# Side-chain swaps in a minibinder against a bacterial TIGR03067 domain-containing protein

Target, a bacterial TIGR03067 domain-containing protein: MGSAKTLLGNWRIIETELWDCEDLDLHTQAMLSLKPKGVGRLVFIAIEAQLDYRVVMRDGLPGIEFSFHGFDEGDEVIGRGWAILKGEQLQGRLFFHQGDDSSFVAQRQPNRKSPANIGLQPTAAGARKSRRR

Starting binder: PAEVVIKRRASRRSVTVTRGDYRVKALLRGRDRWKFHASTSDPEFAGMRFVLSIPDPDLSDAELVAHALAFLAAVAALLEALR

Co-folded model of the target and the binder:
């Protein structure tokens, strides 16, 4: 129970054995997101997937086992993986069905929203818009 | 003139071709296909992305570059027609 709350939030994928950071962030910041009730999201490269996870203990540390299902720009992708919590990082592996498998490391992302300073408004973030595909 | 970068990481290749405001990045998916991702730094078309998928995992470096250049040219022509 306490470990489940510790795992909630956004985890920036910062390293994999197969893809460098430029490739991971092809469309947007590569991210593993864990929400309550065992659901989440996995985004990296051009992949956007829904994630289903459970909290486990692995090697004496809290972690997750998960599956994911989504799309790689129109192509269905399905896979699974696991990670363990080590400090402020999730470290694990992911496996695509009949596809790639890779280690990954994700860093805890702060959950705070940073509103603009009262005296200085930030420029609107350059919203990336999905165009027709 | 086009700039071509071929990177190798583990047992994987990626190819990036840049010409003017246009960029194409080719990344292998599993053992199944190459996907070529085109984008532009032109602010008029900010955020637009294009993809070409070739279901042949065994493309040579030369074939990857040729596909990337052809796709870049096609995207550039399309966007020029939309101006």
């Amino acid at each position: 129970m306490g470990s489940a709350k510790t795992l909630l939030g956004n985890w920036r994928i910062i390293e994999t054995e197969l893809w460098d950071c430029e490739d991971l962030d092809l469309h947007t910041q590569a991210m593993l997101s864990l929400k309550p009730k065992g659901v989440g999201r996995l985004v990296f490269i051009a992949i956007e997937a829904q994630l289903d996870y459970r909290v486990v203990m692995r090697d004496g540390l809290p972690g997750i086992e998960f599956s994911f299902h989504g799309f790689d720009e129109g192509d269905e992708v399905i896979g699974r993986g696991w990670a363990i919590l080590k400090g402020e990082q999730l470290q694990g592996r992911l496996f695509f069905h009949q596809g790639d498998d890779s280690s990954f490391v994700a860093q805890r992302q702060p959950n705070r929203k940073s509103p603009a300073n009262i005296g200085l408004q930030p420029t609107a973030a350059g919203a990336r818009k999905s165009r027709r595909r | 003139p086009a700039e071509v970068v071929i990177k190798r990481r583990a047992s994987r290749r990626s190819v990036t071709v840049t010409r003017g405001d246009y960029r194409v990045k080719a990344l292998l998916r599993g053992r199944d296909r190459w996907k070529f991702h085109a984008s532009t730094s032109d602010p008029e078309f900010a955020g637009m992305r294009f993809v070409l998928s070739i279901p042949d995992p065994d493309l040579s470096d030369a074939e990857l570059v040729a596909h990337a250049l052809a796709f870049l040219a096609a995207v550039a022509a399309l966007l020029e027609a939309l101006r």

All structures and binding effects described here were predicted by computation, not measured.

## 1. R9K + H37Y

Binder Arg9 hydrogen-bonded to the backbone of target Thr16 and lay against Leu18, Trp19 and Asp20, while binder His37 rested on target Leu26 and Glu73. Compared with the starting binder, R9K + H37Y produced tighter predicted binding and became the template, the best design so far.

Lys9 added contact with target Glu17 and a hydrogen bond to the Trp19 backbone. Tyr37 also reached target Ala46 and hydrogen-bonded to Asp72. Either swap may have helped, as may an accompanying shift in pose.

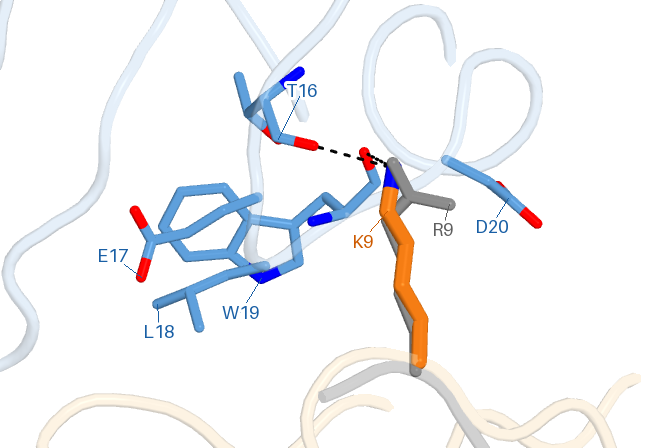
R9K beside target Thr16 to Asp20, with the old side chain gray, the new one orange and target residues blue. Only one of the repeated predictions is pictured each time, with dashes for its possible hydrogen bonds; some don't hold up in repeat predictions, and the text doesn't count them.

## 2. R12M

Binder Arg12 lay against target Leu18 and formed a salt bridge with Asp100. The substitution was neutral for predicted affinity. Met12 lost the bridge but still covered Leu18, suggesting that nonpolar contact mattered more here than charge.

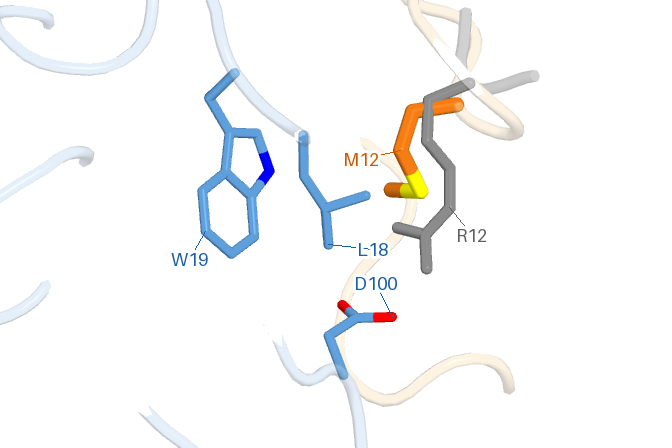
R12M with target Leu18, Trp19 and Asp100.

## 3. R23K + R29L + R31E + K35L

Binder Arg23 grazed target Leu26, and Arg31 contacted Gln98 and Gly99. Binder Arg29 and Lys35 both paired with target Asp72, and with Asp100 and Asp75, respectively. The swaps were expected to weaken binding greatly.

No reliable pose emerged. Removing positive charge and adding a carboxylate opposite an acidic surface was the likely cause, although no single swap could be blamed.

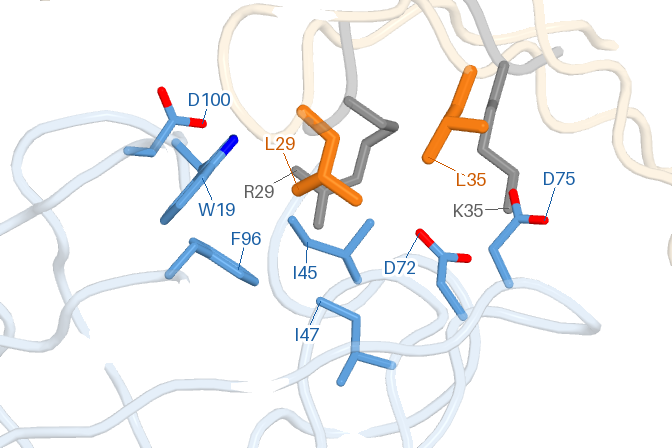
R29L and K35L with target residues including Asp72, Asp75 and Asp100.

## 4. K7Y

Lys7, on the binder's first strand, formed salt bridges with target Asp20 and Glu22. With K7Y, the modelled binder bound less readily. Tyr7 merely leaned on Asp20, and a neutral ring probably could not replace a cation at this acidic cluster.

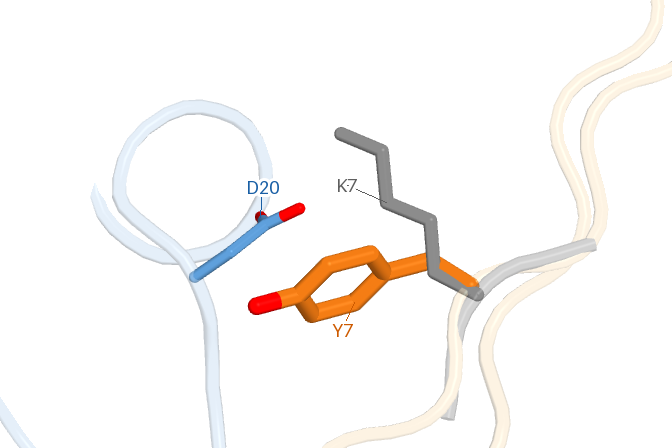
K7Y near target Asp20, with the old binder laid onto the new pose.

## 5. R12G

Binder Arg12 spanned target Leu18 and Asp100. The prediction for R12G was a loss in affinity. Gly12 made no lasting contact, and although binder Arg13 took over touching Leu18, Lys9 lost its hydrogen bonds to the target backbone. Since methionine was tolerated, the missing bulk or greater flexibility probably mattered more than the missing charge.

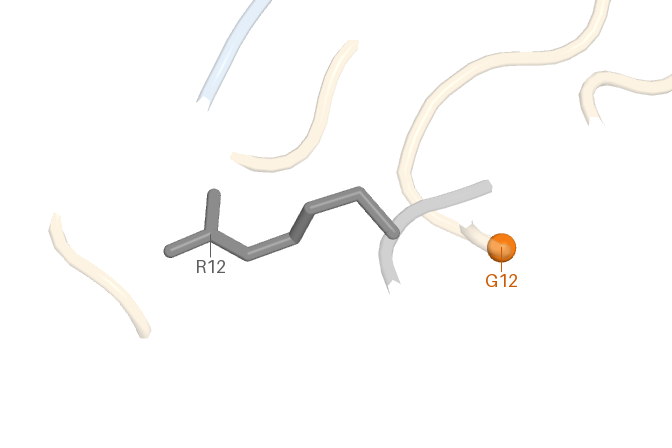
R12G, with the old binder laid onto the new pose.

## 6. R12F + K25N + R29Y + V51H

Binder Arg12, Lys25 and Arg29 supplied salt bridges to target Glu22, Asp23, Asp72 and Asp100, and binder Val51 touched target Glu73. Relative to the template, these swaps gave much looser predicted binding.

Phe12 and Asn25 stayed against target Leu18 and Leu26, respectively. Tyr29 hydrogen-bonded to target Asp72 and reached Ile47 and Val77, while His51 bonded to the Glu73 backbone. These neutral contacts apparently could not offset the combined loss of ion pairs.

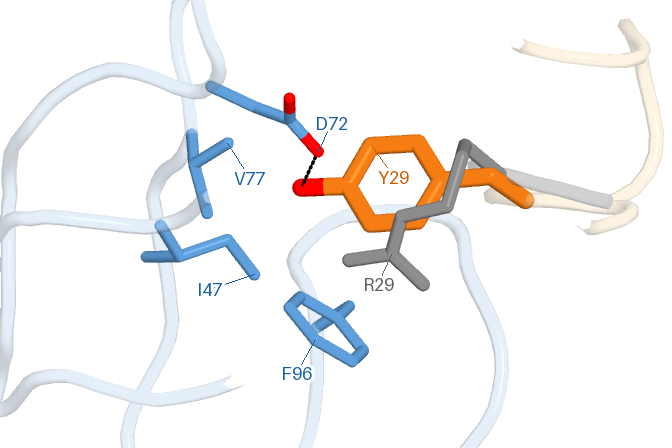
R29Y with target Ile47, Asp72, Val77 and Phe96, the old binder laid onto the new pose.

## 7. K9I + R12V + K25S + K35S

Binder Lys9 followed the target from Thr16 to Asp20, while Arg12, Lys25 and Lys35 paired with acidic target residues. The substitutions sharply reduced predicted affinity, and the binder could not be placed with confidence. Shorter, uncharged side chains presumably sacrificed both reach and electrostatic attraction, but their separate effects were unresolved.

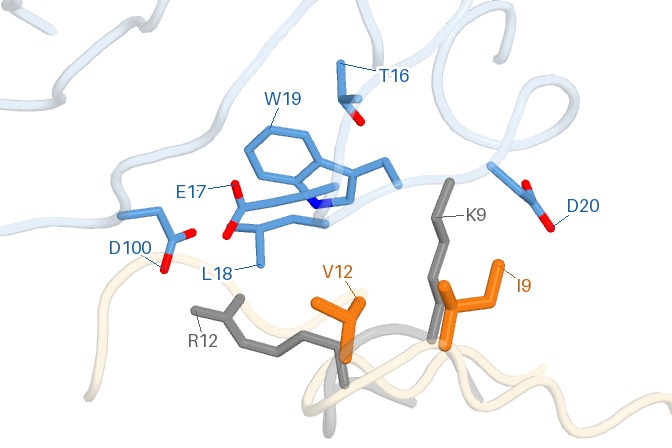
K9I and R12V by target Thr16 to Asp20 and Asp100, with the variant laid onto the earlier pose.

## 8. Y37K + R49T

Binder Tyr37 covered target Leu26, Ala46 and Glu73 and hydrogen-bonded to Asp72, while binder Arg49 bonded to target His27. The swaps were expected to weaken binding.

Lys37 gained a salt bridge with target Glu73 but gave up the ring's contacts, and Thr49 fell out of contact. Either loss could have outweighed the added ion pair.

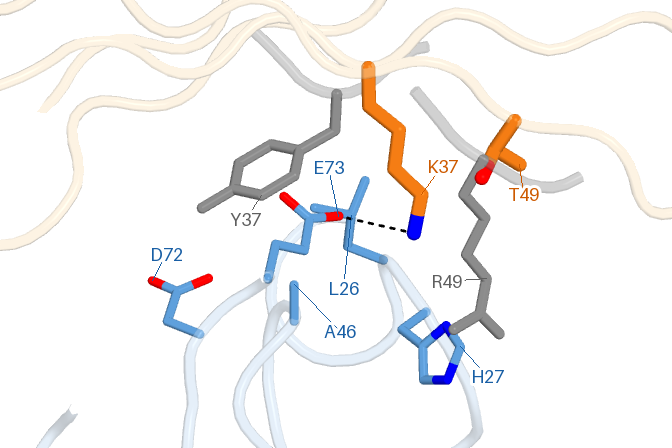
Y37K and R49T with target Leu26, His27, Ala46, Asp72 and Glu73.

## 9. L78R

Leu78, in the binder's helix, had no persistent contact with the target. Carrying L78R, the binder was predicted to bind more readily, and this design became the template. Arg78 also stayed clear of the target, so contacts did not explain the gain. Long-range attraction to the acidic surface was one possibility.

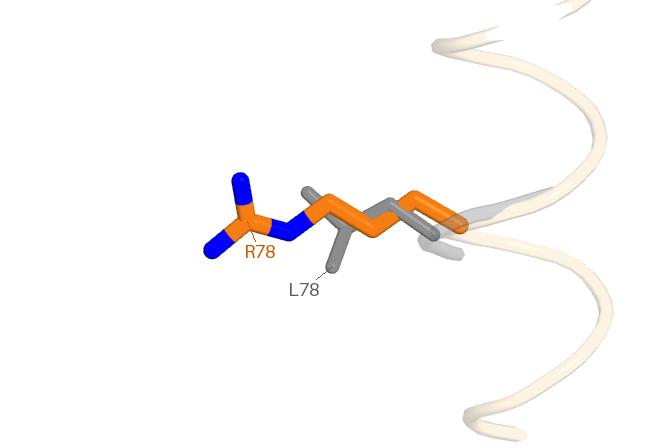
L78R, with no target residue close enough to draw.

## 10. R33K

Binder Arg33 only brushed target Asp75. The computed result for R33K was no real difference in affinity. Lys33 formed a salt bridge with Asp75, but the charge was unchanged, and either cation seemed adequate.

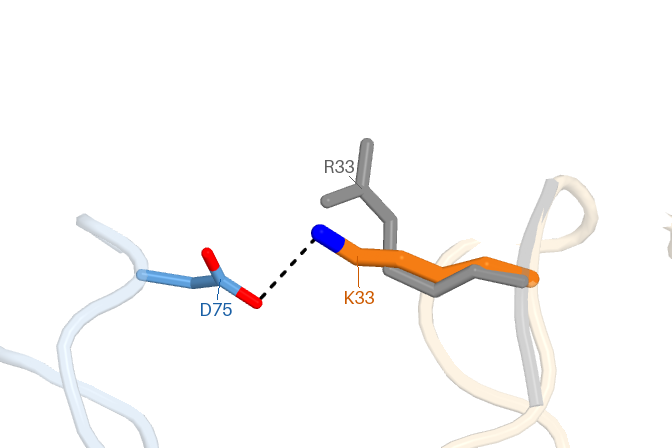
R33K with target Asp75.

## 11. E3R

Glu3, on the binder's first strand, lay outside the interface. Against the template, E3R produced equivalent predicted binding. Arg3 did not engage the target either, so extra positive charge away from the interface was not a dependable benefit.

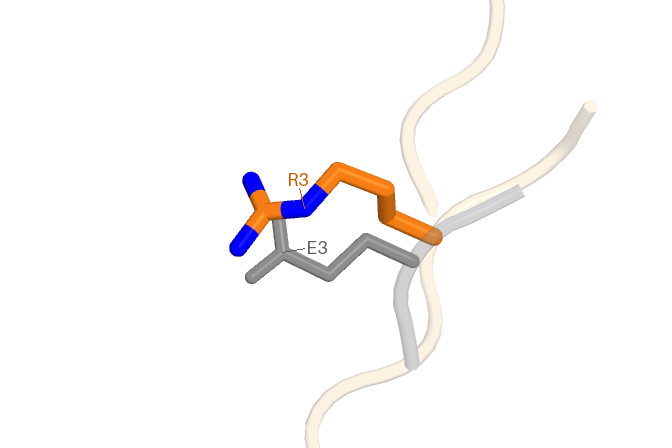
E3R, with no target residue close enough to draw.

## 12. V5T

Val5, on the same binder strand, made no stable target contact. The substitution was neutral for predicted affinity and was not retained. Thr5, similar in shape, also remained out of contact. Elsewhere, binder Ser14 gained a hydrogen bond to target Asp23, without evident benefit.

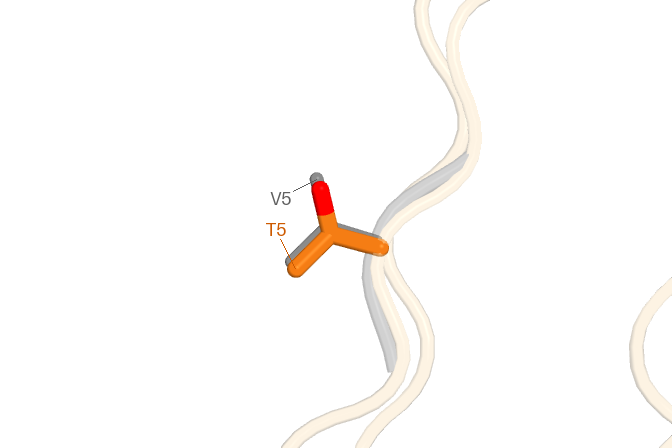
V5T, with the old binder laid onto the new pose.

## 13. Y37E

Binder Tyr37 sat on target Leu26 and Ala46, beside Asp72 and Glu73. Y37E was expected to weaken binding. Glu37 still touched Leu26 and hydrogen-bonded to target His27, but lost Ala46 and Asp72 and brought a like charge close to Glu73. Repulsion and the missing ring probably both contributed.

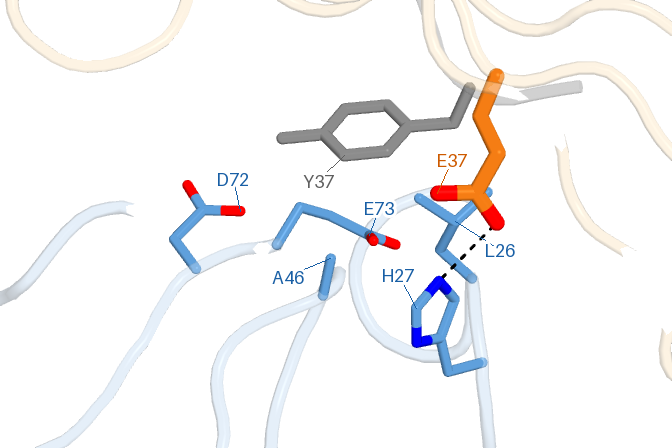
Y37E with target Leu26, His27, Ala46, Asp72 and Glu73.

## 14. T18R

Thr18, on the binder's second strand, did not engage the target. With T18R, the modelled binder bound about as before. Arg18 formed a salt bridge with target Glu22, which may have added little because binder lysines already paired with that residue.

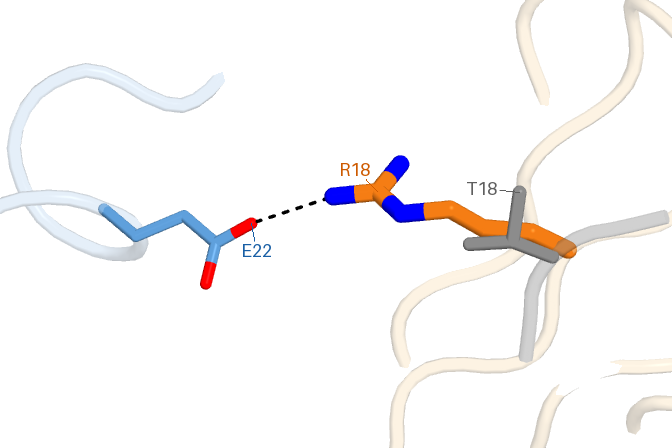
T18R with target Glu22.

## 15. R29H

In this template, binder Arg29 formed a salt bridge with target Asp72. The prediction for R29H was a loss in affinity. His29 hydrogen-bonded to Asp72 and touched Asp75, but a mostly neutral imidazole was probably a poor substitute for a full positive charge.

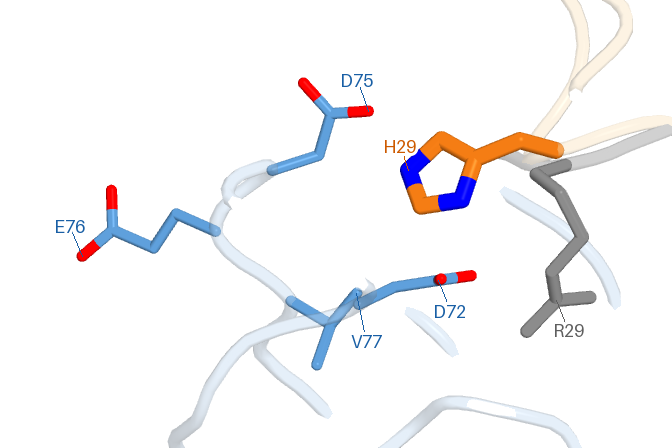
R29H with target Asp72 and Asp75 to Val77, the old binder laid onto the new pose.

## 16. S11G + D32T

Neither Ser11, in a binder loop, nor Asp32, on its fourth strand, touched the target consistently. The pair produced predicted binding equivalent to the template's. Gly11 and Thr32 likewise stayed out of contact, consistent with the lack of effect.

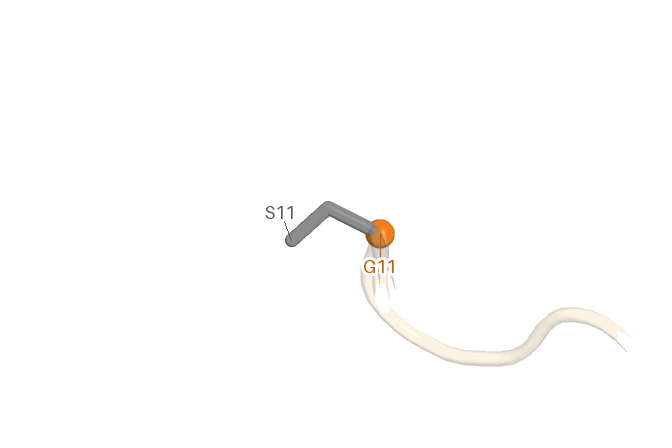
S11G, with the old binder laid onto the new pose.

## 17. V5T + K25T + W34Y + E44Q

Binder Lys25 formed salt bridges with target Glu22 and Asp23 and lay against Leu26, whereas binder Val5, Trp34 and Glu44 were off the interface. Together, the substitutions enhanced predicted affinity and were kept.

Thr25 retained only the Leu26 contact, and the other new residues made none. Binder Ser14 gained a hydrogen bond to target Asp23, and Arg29 regained its bridge to Asp100. Threonine's preference for strands or the removal of Glu44's charge may have helped, but no swap could be credited. V5T alone had been neutral.

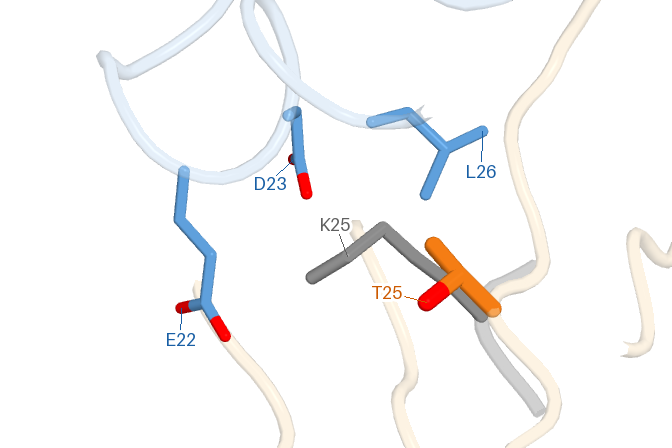
K25T with target Glu22, Asp23 and Leu26.

## Final design

Design 17 was the best overall, with a confidently modelled interface and far stronger predicted binding than the starting binder. It carried V5T + R9K + K25T + W34Y + H37Y + E44Q + L78R.

Final binder: PAEVTIKRKASRRSVTVTRGDYRVTALLRGRDRYKFYASTSDPQFAGMRFVLSIPDPDLSDAELVAHALAFLAAVAARLEALR

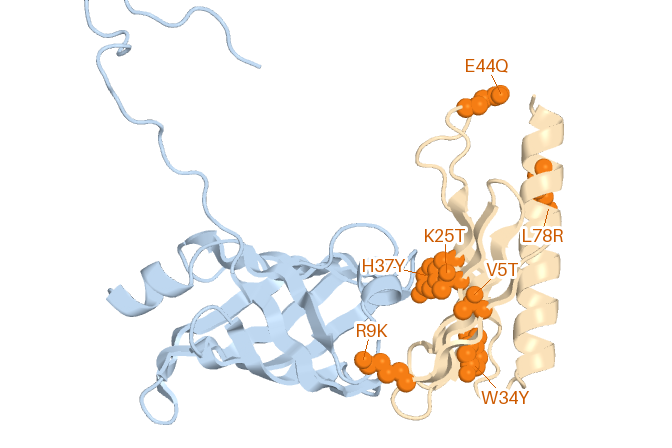
The final complex, with the target pale blue, the binder pale orange and side chains that differ from the start as orange spheres.

## What the target wants

The predictions favored a binder sheet presenting cations to the target's acidic patches. The clearest cases were Lys7, facing target Asp20, Glu22 and Asp23, and Arg29, facing Asp72 and Asp100. Binder Lys35 paired with target Asp72 and Asp75, and Arg49 bonded to His27, although neither was tested alone.

They also favored side chains covering the target's nonpolar spots: Lys9 along Thr16 to Asp20, a long residue such as arginine or methionine at position 12 over Leu18, and Tyr37 over Leu26 and Ala46. Threonine sufficed at position 25 in the final combination.

The models disfavored glycine at binder position 12, glutamate at 37, neutral replacements at 7 or 29, and stripping several interface cations at once. A new salt bridge alone, as at position 18, did not ensure a predicted gain.